The target was the bacterial Stage V sporulation protein S.

Target sequence: MEVLKVSAQSQPKMVAGALAAILRGKSTAELQAVGAAAVNQAIKAIAITRGFVAPNGIDIVTVPAFSSINIDGEERTAIKFLVEPR

Starting binder sequence: SSEEIIALARELVRVIRNNPEEKEKAREVKQEIIQAMSKGDIEKLIEILERLAERLSGKAGELLKKILEKLREMEGPEAVLADVAGMIIYIADQ

This is the structural model for those sequences.
């Protein structure tokens, strides 16, 4: 499983490019996002990825989950998106 | 042109596919590539690929160096760079 750290500054198409490559290589991926803007970019990337991998016969699902991480001594809520073929 | 770069990238993939030593070198940078793409760090992504080009042997190294040279001459190379980087992630997993 590969981990993609997504930020507010991430470009959805670029994230989708990495995600599609992982899926074509028959691996699974997890996107990690902290904050609303990063979550927005992550979900956009997953949506774009559906189009990138459809020609390969790959259909994907995602399972969001809460996670907690510690940044500079502060606990912060993260969202993880497990992405896998179905 | 972007078509020339993608053609070179396809040849690079073909050369690596049947060479386990070169494939392992691609595998060693796969996570860095994934993180750079995920963050949109174009400069870092180019740096990673430059390092890989120096580690690859023979024709594989020559092809990646040529790809990077053409990318640097290109206006707006981000989409083509993403395609090339994605091909490297893919072949690393094969």
């Amino acid at each position: 499983m590969e981990v993609l750290k997504v930020s507010a500054q991430s470009q959805p198409k670029m994230v989708a490019g990495a995600l599609a490559a992982i899926l074509r290589g028959k691996s699974t991926a997890e996107l990690q996002a902290v904050g609303a803007a990063a979550v927005n970019q992550a979900i956009k990337a997953i949506a774009i990825t559906r189009g990138f991998v459809a020609p390969n016969g790959i259909d994907i699902v995602t399972v969001p989950a809460f996670s907690s991480i510690n940044i500079d001594g502060e606990e912060r809520t993260a969202i993880k998106f497990l992405v896998e073929p179905r | 042109s972007s078509e020339e770069i993608i053609a070179l990238a396809r040849e690079l993939v073909r050369v690596i596919r049947n060479n386990p030593e070169e494939k392992e070198k691609a595998r060693e940078v796969k996570q860095e590539i994934i993180q750079a793409m995920s963050k949109g760090d174009i400069e870092k992504l180019i740096e990673i690929l430059e390092r890989l080009a120096e580690r690859l042997s023979g024709k594989a190294g020559e092809l990646l160096k040529k790809i990077l040279e053409k990318l640097r001459e290109m206006e707006g190379p981000e989409a083509v760079l993403a395609d090339v980087a994605g091909m490297i992630i893919y072949i690393a997993d094969q």

Every structure and every effect on binding described here was computed, not measured.

The K30R variant was predicted to bind the target less well than the starting design, which remained the parent. In binder helix 2, lysine and arginine both formed a salt bridge with target E2. However, binder I34 lost its contact with that glutamate, and binder Y90 its contact with target G25, suggesting that arginine slightly shifted the fit.

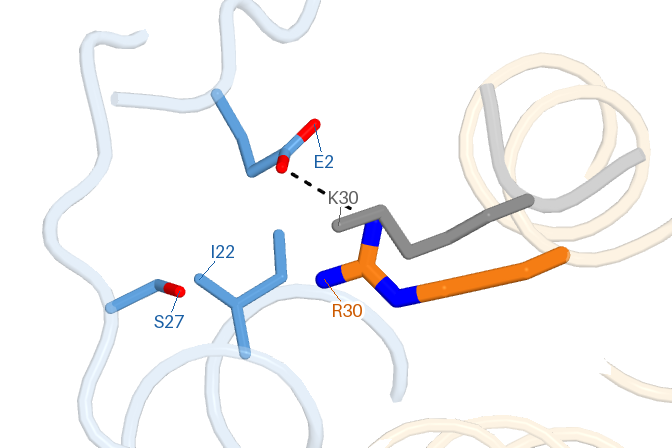
K30R beside target E2, I22 and S27, with the old side chain gray, the new one orange and target residues blue. Here and below, any dashes link polar atoms that lie close in one sampled model; the text follows the consensus of the predictions, so the two can differ.

Y90E was predicted to benefit binding, and this variant became the parent. In binder helix 5, tyrosine had rested against target R24 and G25, whereas glutamate touched only R24. A slimmer, more flexible side chain may have suited this site better than a ring.

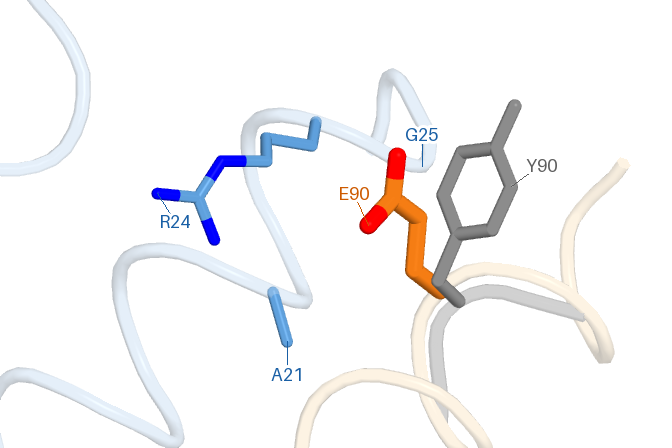
Y90E with target A21, R24 and G25.

With Q31M, the binder was expected to hold the target more loosely, and the mutation was dropped. Glutamine in helix 2 had hydrogen-bonded to target E2, which methionine only grazed. Losing that polar interaction probably explained the decline.

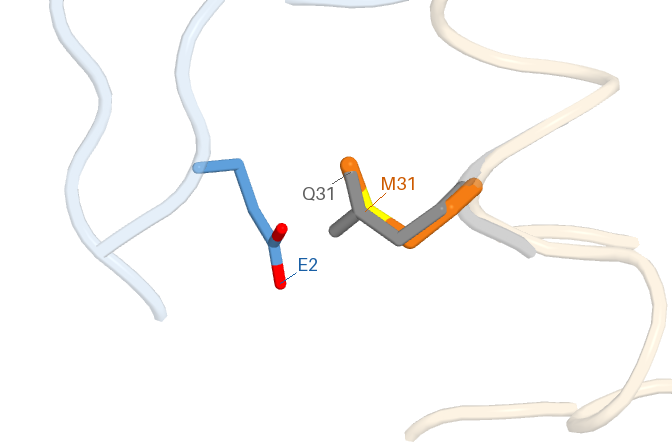
Q31M next to target E2.

The modelled interaction of the K39D variant gained strength over the parent, and the mutation was kept. Both residues at this helix 2 position merely skirted target K5 and S10, but a negative charge may have been more welcome near the lysine. Nearby, binder Q31 moved its hydrogen bond from target E2 to the V3 backbone, while binder Q35 left that backbone to lie against target K5.

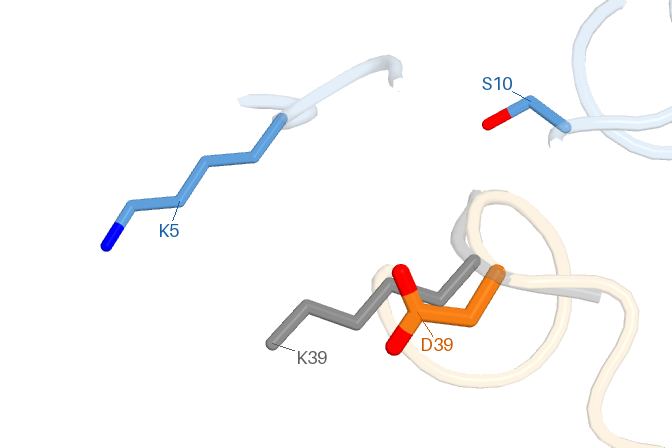
K39D near target K5 and S10.

For the S38V variant, predicted affinity improved, making it the new parent. Valine in helix 2 gave up serine's hydrogen bond to the target K5 backbone but nestled among target L4, V6 and V15, while its own backbone stayed bonded to target S10. Filling this hydrophobic patch apparently outweighed the lost bond.

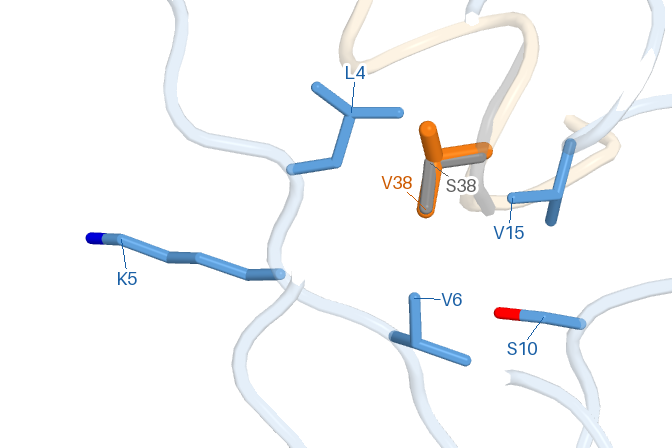
S38V among target L4, K5, V6, S10 and V15.

The I34T+Q35M+A82Y variant was predicted to be a far worse binder than the parent and was discarded. In the parent, I34 had lain against target E2, L4 and I22, Q35 had bonded to the target K5 backbone, and A82 had touched target M14. The variant could not be placed reliably on the target, so its contacts were unknown and no single mutation could be blamed.

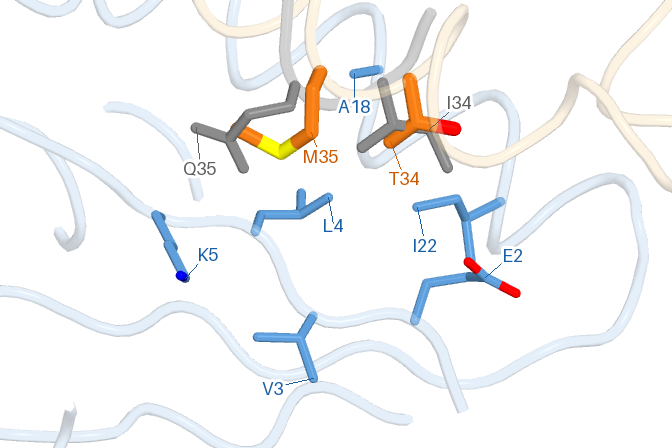
I34T and Q35M with target E2, V3, L4, K5, A18 and I22.

Applied alone, A82Y was predicted to be detrimental, and alanine stayed. Tyrosine in helix 5 still met target M14, but binder M37 lost contact with target M14 and G17, and binder V38 with target V6. The ring may have wedged the surfaces apart. The decline was smaller than in the triple variant, implying that I34T, Q35M or both had added to the damage.

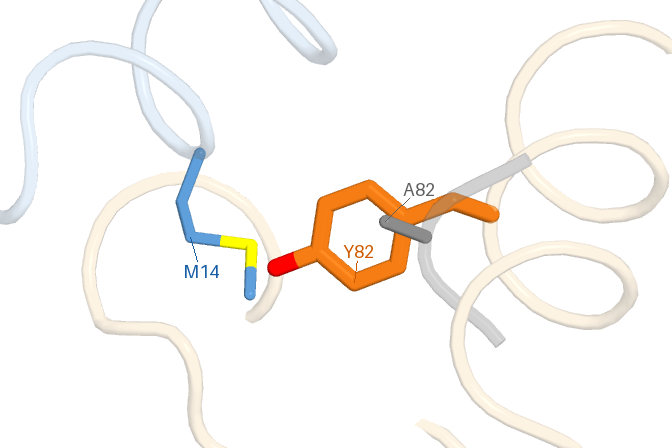
A82Y beside target M14.

With I42L+A79E+D93A, the binder was expected to hold the target more tightly, and all three mutations were carried forward. Position 42 in helix 3 still only brushed target M14. In helix 5, E79 formed a salt bridge with target K13, where alanine had made no lasting contact. A93 settled against target G25, giving up aspartate's hydrogen bond to target S27 but removing a negative charge near target E2. Binder K30, I89 and Q94 also gained contacts with target E2, A18 and G25, respectively. Relief of repulsion plausibly helped, although no mutation was tested alone.

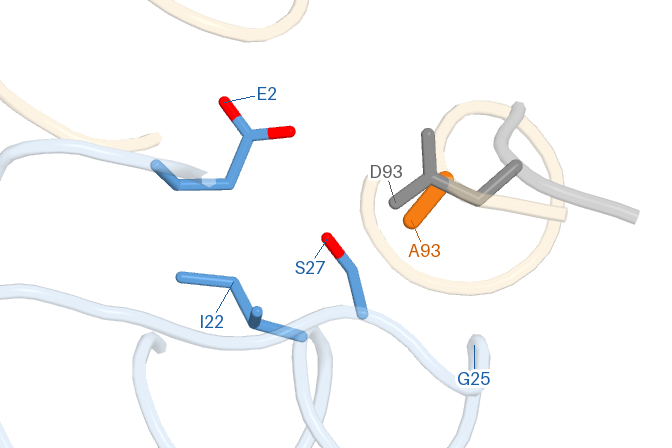
D93A with target E2, I22, G25 and S27.

The computed interaction of the Q31K variant kept about the strength of the parent, which was retained. Lysine traded glutamine's hydrogen bond to the target V3 backbone for a salt bridge with target E2. Together with Q31M, this suggested that a polar contact mattered here and that either kind would serve.

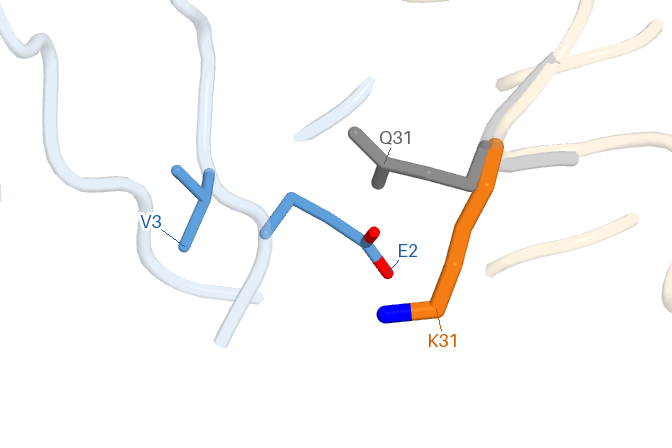
Q31K near target E2 and V3.

For the E79R variant, predicted affinity held steady, and the parent was unchanged. Arginine replaced the salt bridge to target K13 with a pairing of positive charges. Tolerance of this reversal suggested that the bridge contributed little.

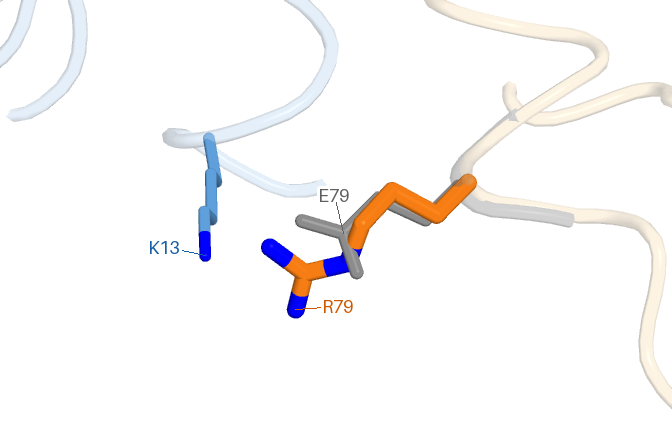
E79R beside target K13.

The E90N variant was modelled as a worse binder than the parent and was set aside. Asparagine kept the contact with target R24 and added a hydrogen bond to the target G25 backbone, but binder I89 lost touch with target A18. The shorter side chain may have made its bond at the expense of neighboring hydrophobic packing.

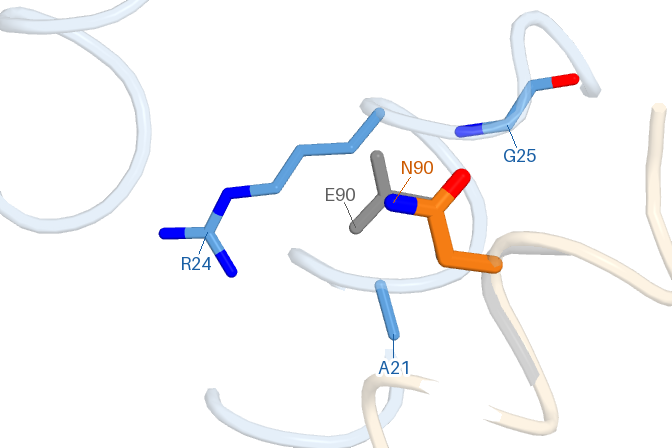
E90N with target A21, R24 and G25.

L42Y was predicted to be neutral for binding, so leucine stayed. Tyrosine leaned against target M14, which leucine had scarcely reached. The contacts did not explain why this brought no gain.

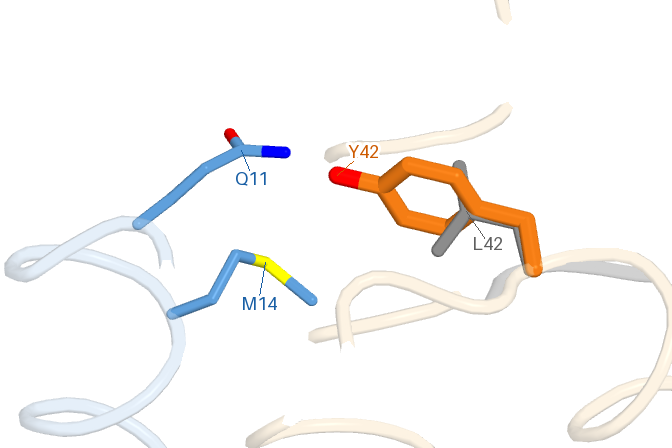
L42Y near target Q11 and M14.

With V38K, the binder was expected to hold the target far more loosely, and valine was retained. No dependable model of the complex emerged. Valine had sat among target L4, V6 and V15, where burying a long, charged side chain would probably have been costly.

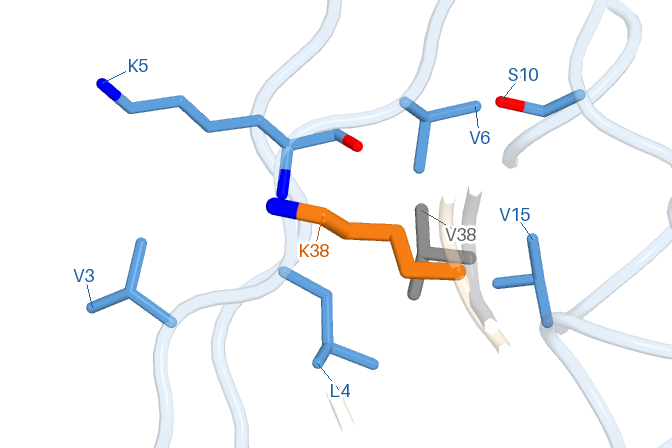
V38K among target L4, V6, S10 and V15.

The modelled interaction of the I34W+E79D+A93Q variant lost strength against the parent, and none of these mutations was kept. Binder W34 preserved isoleucine's contacts and bonded to the target V3 backbone, D79 still bridged to target K13, and Q93 added hydrogen bonds to target E2 and S27. Yet binder Q31 lost its bond to target V3, and binder K30 and I89 no longer lay snugly against target E2 and A18, respectively. Added bulk at 34 or 93 may have displaced these neighbors, but the effects could not be separated.

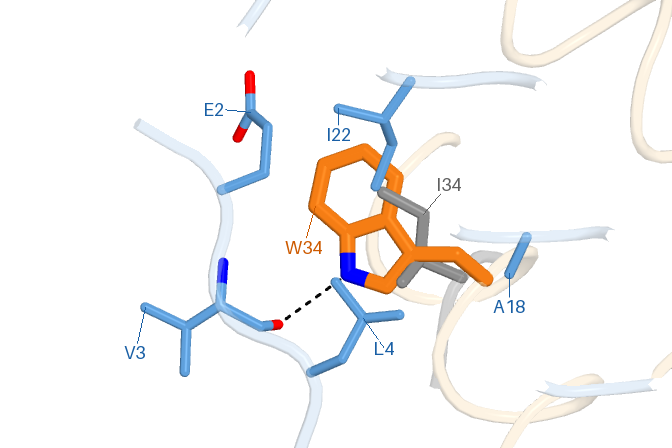
I34W with target E2, V3, L4, A18 and I22.

For the E90Q variant, computed affinity was about unchanged, and glutamate remained. Glutamine rested against target R24 just as glutamate had. Since tyrosine and asparagine had both fared worse, size and shape seemed to matter more here than charge.

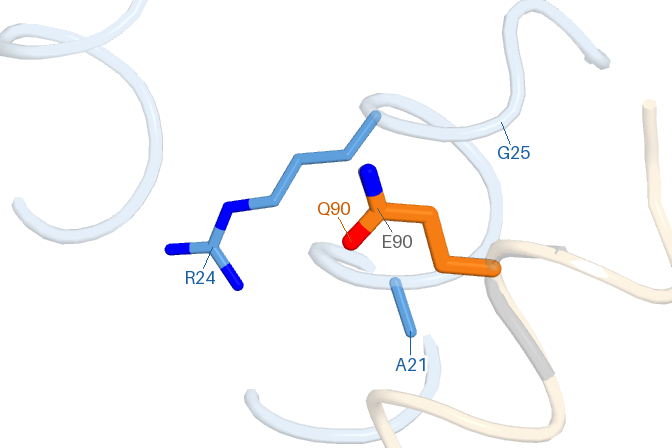
E90Q beside target A21, R24 and G25.

The Q31K+Q35F+E79W variant was predicted to bind less well than the parent and was not adopted. Binder K31 again bridged to target E2, while binder K30 lost its close packing there. F35 gave up glutamine's hydrogen bond and packing with target K5 and only skimmed target V3, and W79 exchanged a salt bridge for packing against target K13 and M14. Because Q31K alone had been neutral, the cost probably came from Q35F, E79W or the combination.

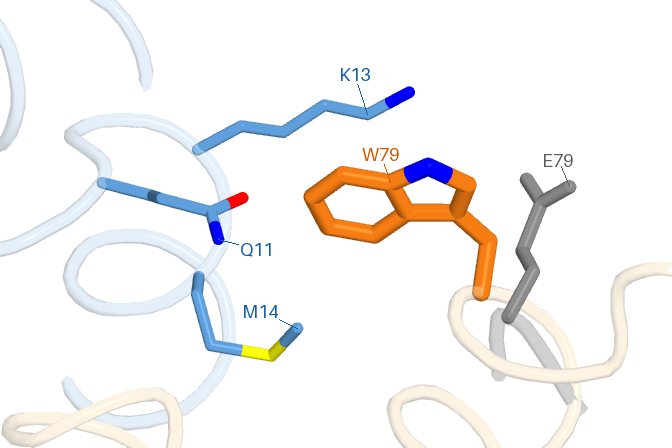
E79W with target Q11, K13 and M14.

Q94T was predicted to have little effect on binding, and the parent stood. At the binder's C-terminus, threonine touched target G25 as glutamine had, suggesting that this contact did not require the longer side chain.

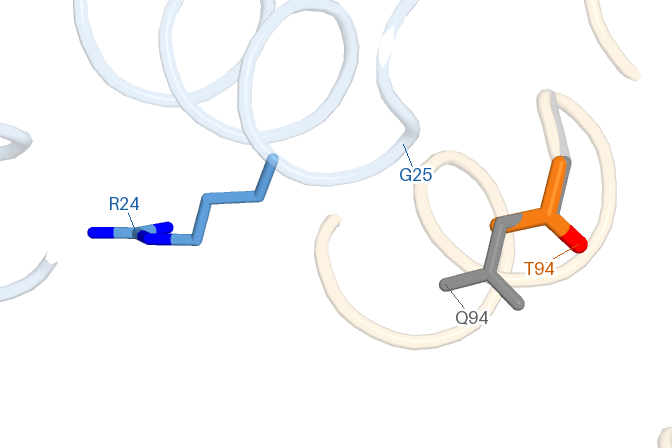
Q94T near target R24 and G25.

The best design overall carried S38V+K39D+I42L+A79E+Y90E+D93A and was predicted to bind far better than the start, with a confidently modelled interface.

Its sequence: SSEEIIALARELVRVIRNNPEEKEKAREVKQEIIQAMVDGDLEKLIEILERLAERLSGKAGELLKKILEKLREMEGPEEVLADVAGMIIEIAAQ

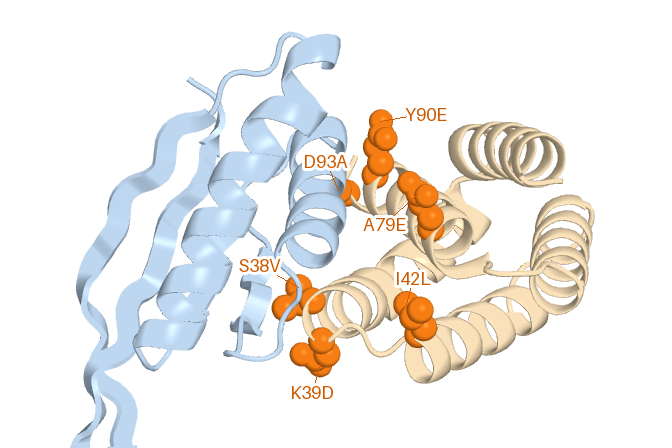
The whole final complex, with the target pale blue, the binder pale orange and side chains that differ from the start as orange spheres.

The predictions favored a hydrophobic core supplied by binder helices 2 and 5. Binder I34 covered target L4 and I22, M37 lay over target M14, G17 and A18, V38 fitted among target L4, V6 and V15, and I89 met target A18, A21 and I22. A small side chain at binder position 82 suited target M14.

Around this core, they favored lysine at binder position 30 facing target E2, glutamine or lysine at 31, aspartate over lysine at 39, and glutamate or glutamine at 90 against target R24. Isoleucine at 34, glutamine at 35 and alanine at 93 were supported only by combined mutations, while positions 42, 79 and 94 tolerated the single replacements tried. The predictions argued most strongly against lysine at 38, and also against a bulky ring at 82, arginine at 30, methionine at 31, and new hydrogen bonds gained at the expense of existing packing.